# Designing a minibinder against Deinococcus ArsR

The target is the regulatory protein ArsR from Deinococcus.

Target sequence: MSERVSTAETGGPPDTCDVRCIHPEAVAAAQRAMPGGDVVAGSAEMFRLLGDPGRLRLLLALRSGELCVCDLAAVTGASESSVSHSLRLLRASRAVRARREGRNMYYALHDGHVEQLLDMMTAHMGEPE

Starting binder sequence: SPYSARDILRALLPLARSMVSAILEARRRGDDDDDDDDKKFADRILRRLRGFIPAATRYLASQ

The predicted pose of the binder on its target:
Amino acid sequence: MSERVSTAETGGPPDTCDVRCIHPEAVAAAQRAMPGGDVVAGSAEMFRLLGDPGRLRLLLALRSGELCVCDLAAVTGASESSVSHSLRLLRASRAVRARREGRNMYYALHDGHVEQLLDMMTAHMGEPE
Amino acid sequence: SPYSARDILRALLPLARSMVSAILEARRRGDDDDDDDDKKFADRILRRLRGFIPAATRYLASQ
Repeated sequence: MSERVSTAETGGPPDTCDVRCIHPEAVAAAQRAMPGGDVVAGSAEMFRLLGDPGRLRLLLALRSGELCVCDLAAVTGASESSVSHSLRLLRASRAVRARREGRNMYYALHDGHVEQLLDMMTAHMGEPE
Repeated sequence: SPYSARDILRALLPLARSMVSAILEARRRGDDDDDDDDKKFADRILRRLRGFIPAATRYLASQ
């Protein structure tokens, strides 16, 4: 067939391919490594839960221990109503737990599994770029 | 420092199990006082994770 594409001229849109870029061995390897559809969908759902900056800030703040809505608002700079809404979603999904003590409600990470995932995320942030 | 897809799934799988277990236990005892919107959100999580858990378990066991 025709000779190999020698160069793709630069200048096309960044999200398009200027030349045919199929590399059969790399494609086959990626296909073999691809997890099944239920794995991808469940992973995406959990990342969607954590991928909201407001919710993520709350989870990171809770690594220090139990905090109430007022504490979380002070730490994150968000309004109490915004914090309360985010906590309801995190509580409904069981990423956090709530404990009443007197007139106050305290929130914590639900268990060590949430903590482990957050540790994994922040380990890269502490490394030199 | 390099996290593979398998490393990520090893962190996600126990979290998924914990979330499902906690949601189902609260409903079984009847002491879940979430409103309808919170229950719908939790139901979506449950549906997604019920497929995820066995599939991820098989994937991690396979190699």

Every structure and binding outcome here comes from prediction, not from experiment.

## 1. G51K

Binder G51, in the second helix, only grazes target D38. With lysine there, predicted binding is improved, and the variant becomes the best design so far. K51 lies against target D38. No salt bridge appears, but added contact and a positive charge near an acid are plausible benefits.

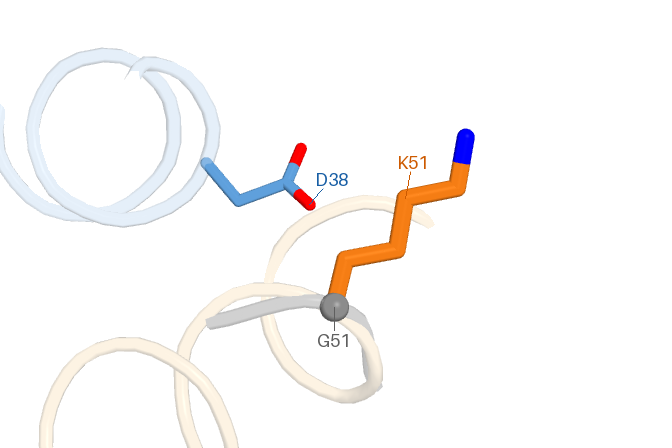
G51K beside target D38, with the old side chain gray, the new one orange and target residues blue. In every panel, a dashed line is a polar contact in that particular model; the text goes by what most predictions agree on, which may be fewer bonds.

## 2. L15V and R48K

Binder L15, in the first helix, touches target M46, H113 and V114, while binder R48 rests on target E45. Shortening both makes the design more likely to bind, by the model, and both edits are kept. V15 retains the leucine's partners and adds target L117, and K48 stays on E45. Valine may fit this largely nonpolar patch more closely, though neither edit can be credited alone.

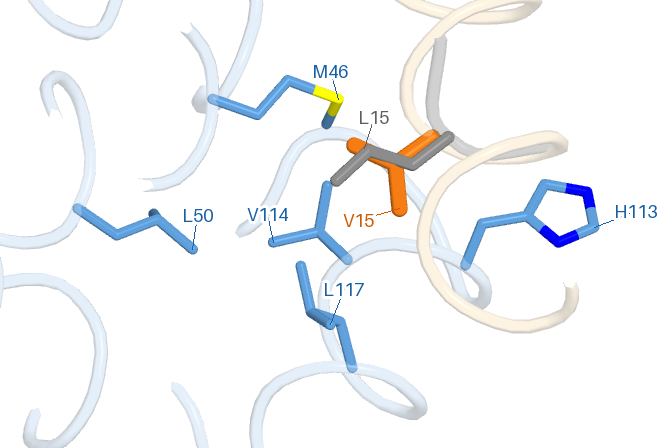
L15V with target M46, L50, H113, V114 and L117.

## 3. I8F

Binder I8, in the first helix, brushes target F47 and M120. Phenylalanine leaves predicted binding essentially unchanged and is not adopted. The ring packs against both residues, but binder L12 loses its contact with F47, so gain and loss may cancel.

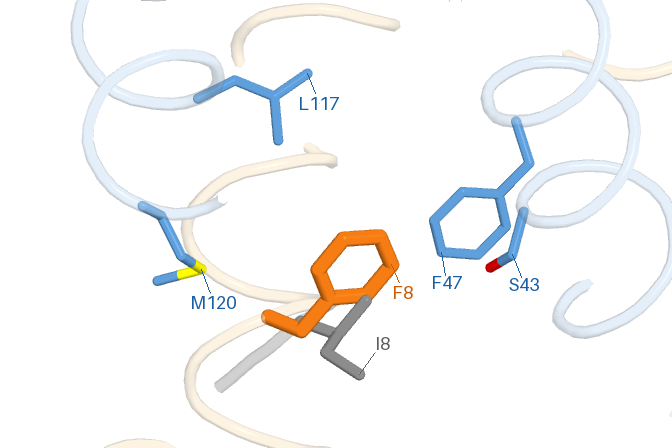
I8F with target S43, F47, L117 and M120.

## 4. Y59A

Near the binder's C-terminus, Y59 rests on target P35 and hydrogen-bonds to the backbone of target A33. Predicted binding is reduced with alanine, so tyrosine stays. A59 makes no lasting contact with the target. Aromatic rings pack well against proline, and losing that support along with the hydrogen bond probably loosens this end of the helix.

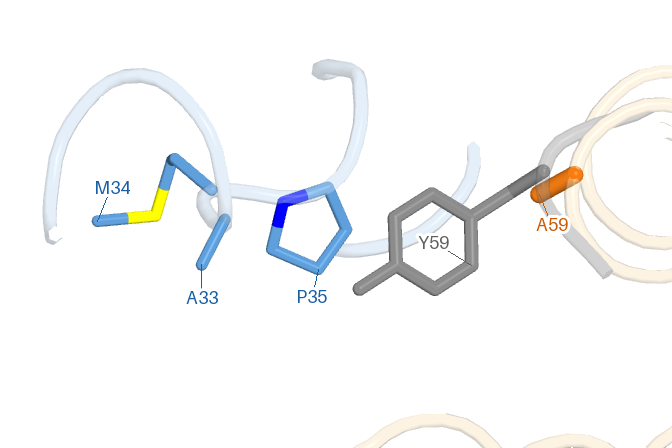
Y59A with target A33, M34 and P35.

## 5. A16L

Binder A16, in the first helix, makes only glancing contact with target M46. Leucine sharply reduces predicted binding and is discarded. The model cannot place this variant reliably, so the cause is uncertain. There may be too little room for a larger side chain.

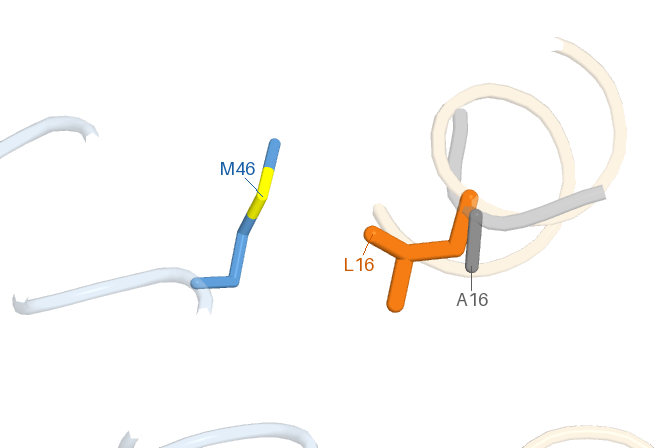
A16L beside target M46.

## 6. D38M

Binder D38, early in the second helix, forms a salt bridge with target R88. By the model, the methionine variant is more likely to bind, and it becomes the best design so far. M38 still touches R88 and also reaches target L89 and A92. Covering this nonpolar surface appears to be worth more than the ion pair.

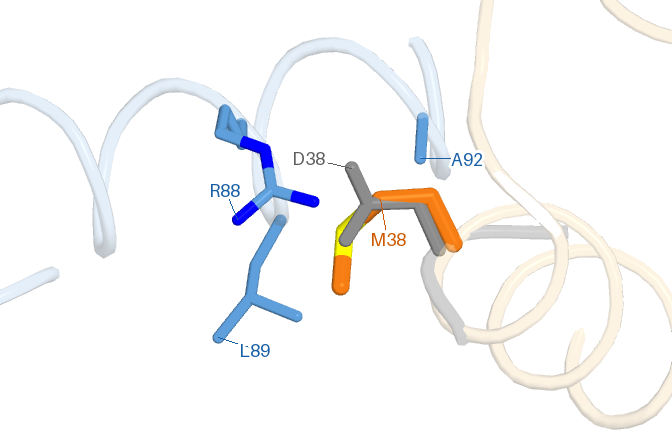
D38M with target R88, L89 and A92.

## 7. L49F

Binder L49, in the second helix, sits against target G42 and M46. Phenylalanine improves predicted binding and is carried forward. The ring keeps both partners and extends to target E45 and L49. Glycine leaves an open space on a helix surface, which a broad ring probably fills better. Elsewhere, binder E25 gains a salt bridge with target R94, which may also help.

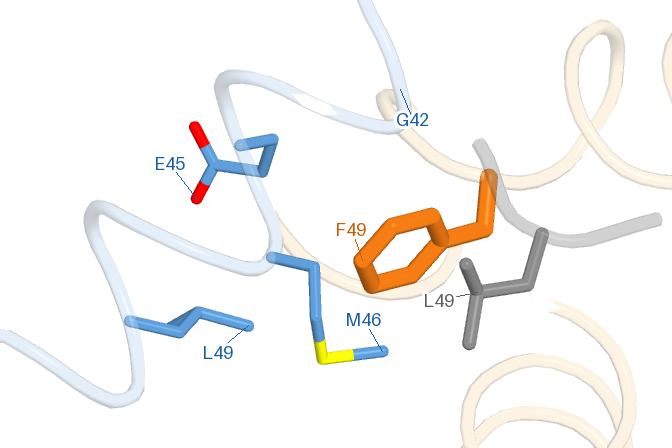
L49F with target G42, E45, M46 and L49.

## 8. I8K

Binder I8 now lies against target F47 and M120. With lysine in its place, the design is far less likely to bind, by the model, and isoleucine is retained. No dependable binding arrangement emerges. Since phenylalanine is tolerated here, the likely problem is a charge beside nonpolar residues.

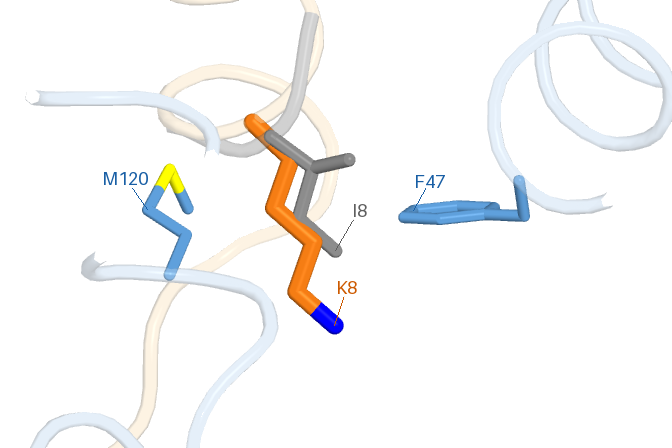
I8K, overlaid on the earlier design's pose, with target F47 and M120.

## 9. L9I and L12M

In the binder's first helix, L9 touches target V39, and L12 contacts target S43, M46, F47 and L117. Predicted binding is improved by this pair of edits, and both join the best design so far. I9 adds target P35, while M12 keeps the leucine's partners. The added reach of I9 or the flexibility of methionine could be responsible. Binder Y59 loses its hydrogen bond to target A33, suggesting that this bond is dispensable.

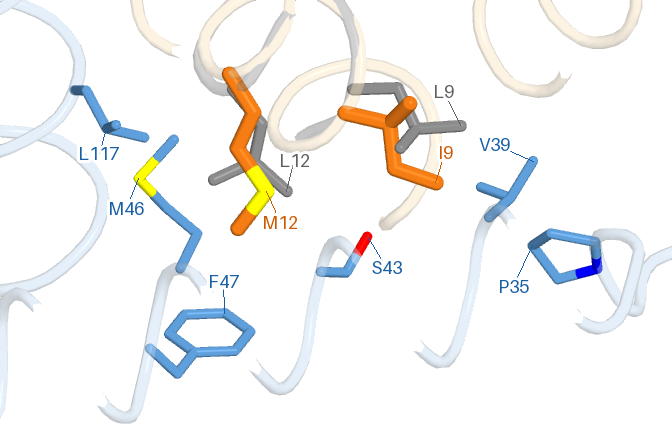
L9I and L12M with target P35, V39, S43, M46, F47 and L117.

## 10. F41W

Binder F41, in the second helix, packs against target L49, L89 and S93. Tryptophan leaves predicted binding about the same, so phenylalanine remains. W41 additionally reaches target R55 and L90, and hydrogen-bonds to S93 and the L89 backbone. These extra contacts bring no evident benefit, perhaps because burying polar groups costs as much as the new bonds return.

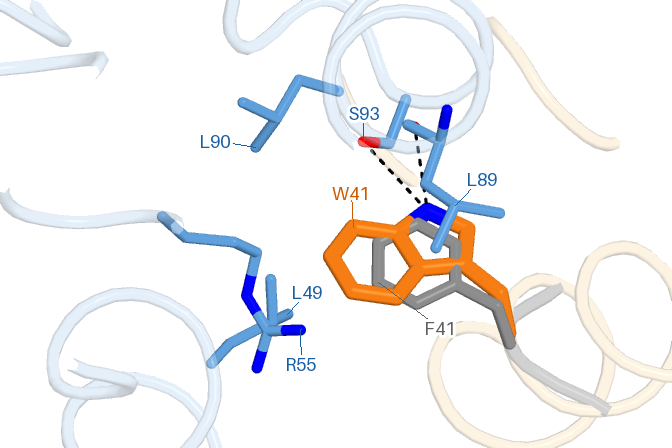
F41W with target L49, R55, L89, L90 and S93.

## 11. D7V and M12Y

Binder D7, in the first helix, skims target M120, while binder M12 lies among target S43, M46, F47 and L117. Together the edits greatly reduce predicted binding, and neither is kept. Both new residues have the same partners as before, although binder Y3 parts from target M120 and binder M19 from target M46 and S93. A rigid, hydroxyl-bearing ring may fit poorly where leucine and methionine are accepted, but D7V could also contribute.

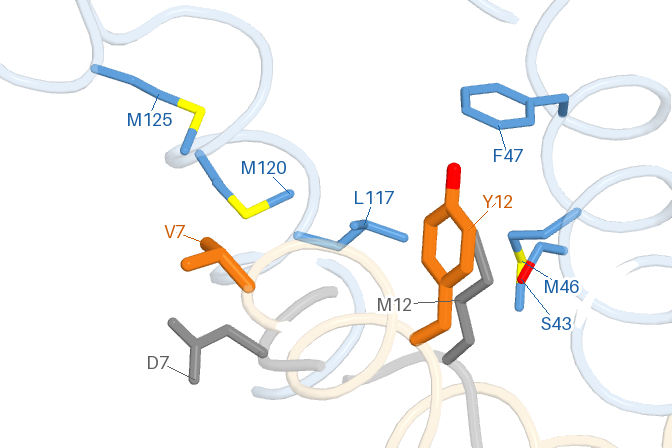
D7V and M12Y with target S43, M46, F47, L117, M120 and M125.

## 12. A22G

Binder A22, late in the first helix, rests on target S93 and R94. Predicted binding is little changed by glycine, and the edit is not adopted. G22 only brushes target A92 and R94, while binder I23 gains contact with A92. The methyl group seems to matter little, or its neighbor compensates.

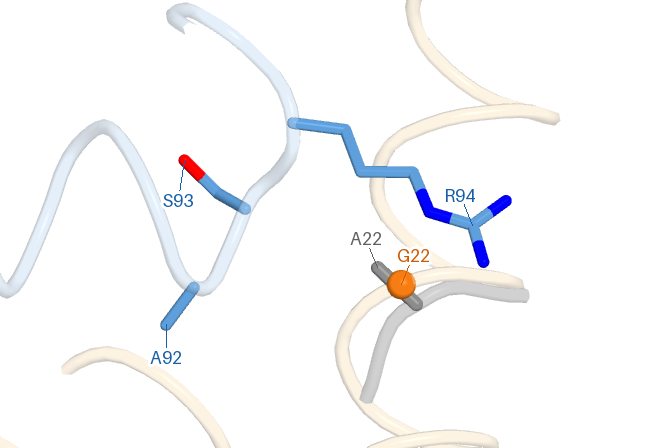
A22G with target A92, S93 and R94.

## 13. S1H

Binder S1, at the N-terminus, has no persistent target contact. The histidine variant is about as likely to bind, by the model, and serine stays. H1 does not engage the target either, as expected for a position outside the interface.

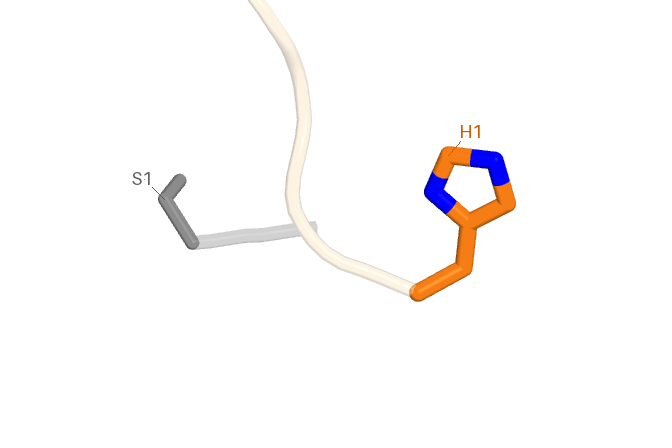
S1H, with the old binder overlaid on the new pose and no target residue near enough to draw.

## 14. I9P and F52W

Binder I9 touches target P35 and V39, and binder F52, in the second helix, covers target V39 and G42. Predicted binding is reduced severely, and both edits are dropped. The model finds no convincing placement for the binder. Proline could disrupt the first helix, or tryptophan could crowd the target surface, and this variant cannot separate the two.

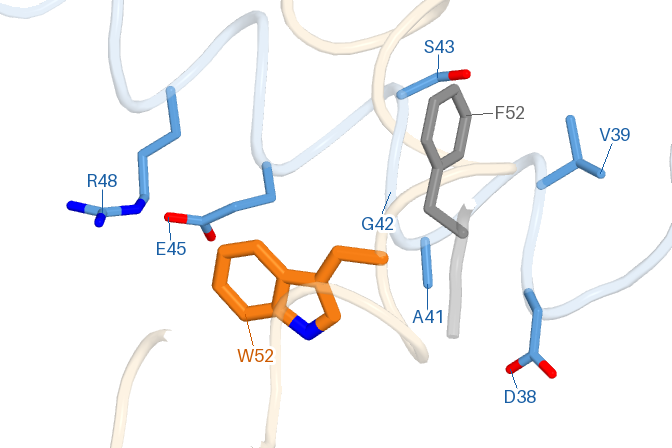
F52W, overlaid on the earlier design's pose, with target D38, V39, A41, G42, S43, E45 and R48.

## 15. K48L and F49L

Binder K48 lies on target E45, and binder F49 spans target G42, E45, M46 and L49. Leucine at both positions makes the design less likely to bind, by the model, so the best design so far stands. Binder L48 still touches E45 but offers no complementary charge, and binder L49 reaches only G42 and M46. The result agrees with the earlier gain from L49F, though the lost charge may matter too.

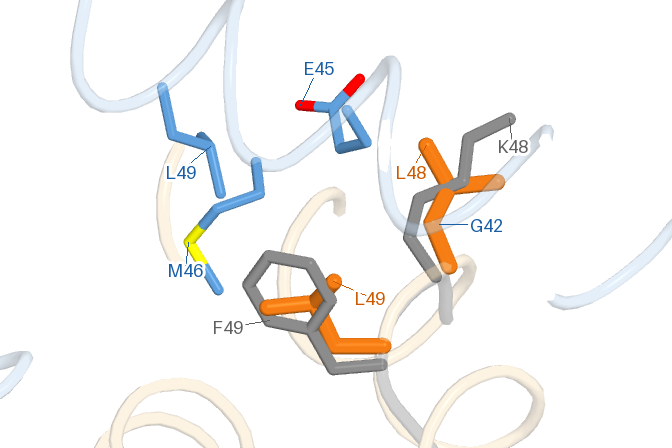
K48L and F49L with target G42, E45, M46 and L49.

## 16. I8V

At this stage binder I8 lightly touches target F47, L117 and M120. With valine, predicted binding is effectively unchanged, and isoleucine is kept. V8 packs against M120. Alongside the phenylalanine and lysine variants, this suggests that nonpolar character matters more here than size.

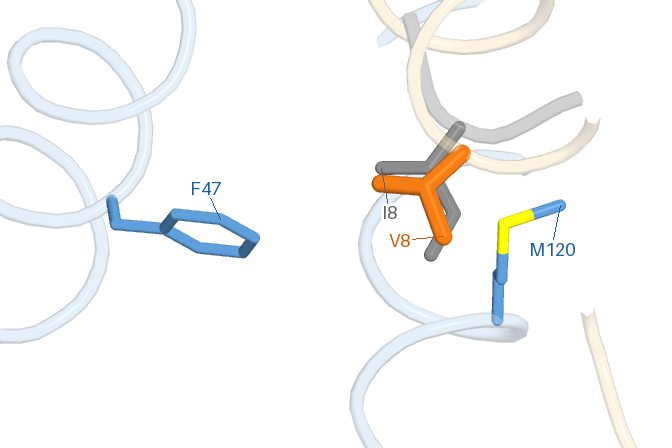
I8V with target F47 and M120.

## 17. R44E

Binder R44, in the second helix, forms a salt bridge with target E45, while also lying close to the like charge of target R48. Reversing its charge reduces predicted binding, so arginine stays. E44 loses the bridge and puts a negative charge near E45. Pairing with E45 apparently matters more than escaping repulsion from target R48.

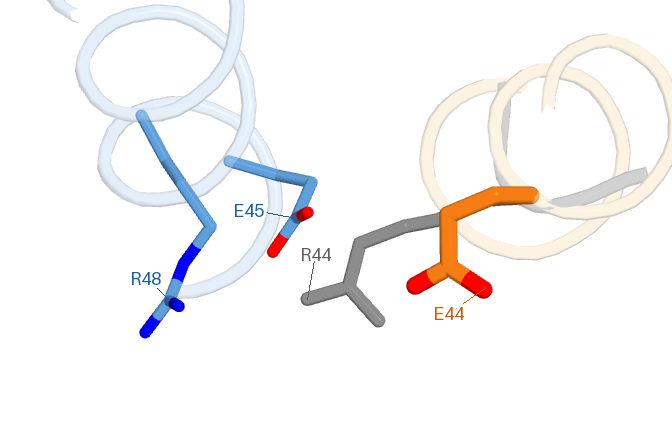
R44E with target E45 and R48.

## 18. S18P and D35L

Binder S18, within the first helix, grazes target S93, R94 and H110, and D35, in the binder's acidic loop, forms a salt bridge with target R88. By the model, this variant is much less likely to bind, and it is set aside. Its position on the target is too uncertain to assign contacts. A proline in mid-helix is a plausible cause, but so is the removal of the acid that pairs with R88.

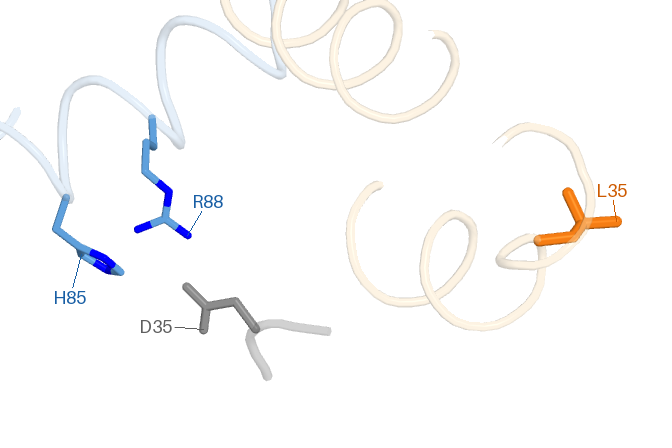
D35L, overlaid on the earlier design's pose, with target H85 and R88.

## What the predictions favor

The best design overall is variant 9, carrying L9I, L12M, L15V, D38M, R48K, L49F and G51K. Its predicted binding is greatly improved over the start, and its interface is modelled with confidence.

Final binder sequence: SPYSARDIIRAMLPVARSMVSAILEARRRGDDDDDDDMKKFADRILRKFRKFIPAATRYLASQ

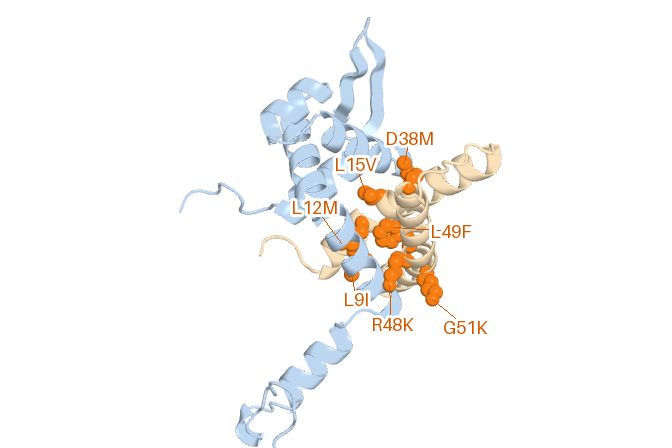
The final complex, with the target pale blue, the binder pale orange and side chains that differ from the start as orange spheres.

The predictions favor two helices covering a largely nonpolar surface around target M46. In the binder's first helix, aliphatic side chains or methionine at 9, 12, 15 and 19 meet target V39, M46, F47, V114 and L117. In the second, aromatic rings at 41, 49, 52 and 59 cover target L89, L49, G42 and P35, and methionine at 38 reaches target L89 and A92.

Around this core, the model favors complementary charges: arginine at binder 44 for target E45, and lysine at binder 51 for target D38. The final design also sets binder K48 against E45 and binder acids E25, D33 and D35 against target R94 and R88, though their individual worth is not isolated.

The predictions argue against lysine at binder 8, leucine at 16, glutamate at 44 and loss of the ring at 59. Helical prolines, tyrosine at 12 and tryptophan at 52 are suspect, but appear only in paired edits. Larger rings at 8 and 41 add contact without improving predicted binding.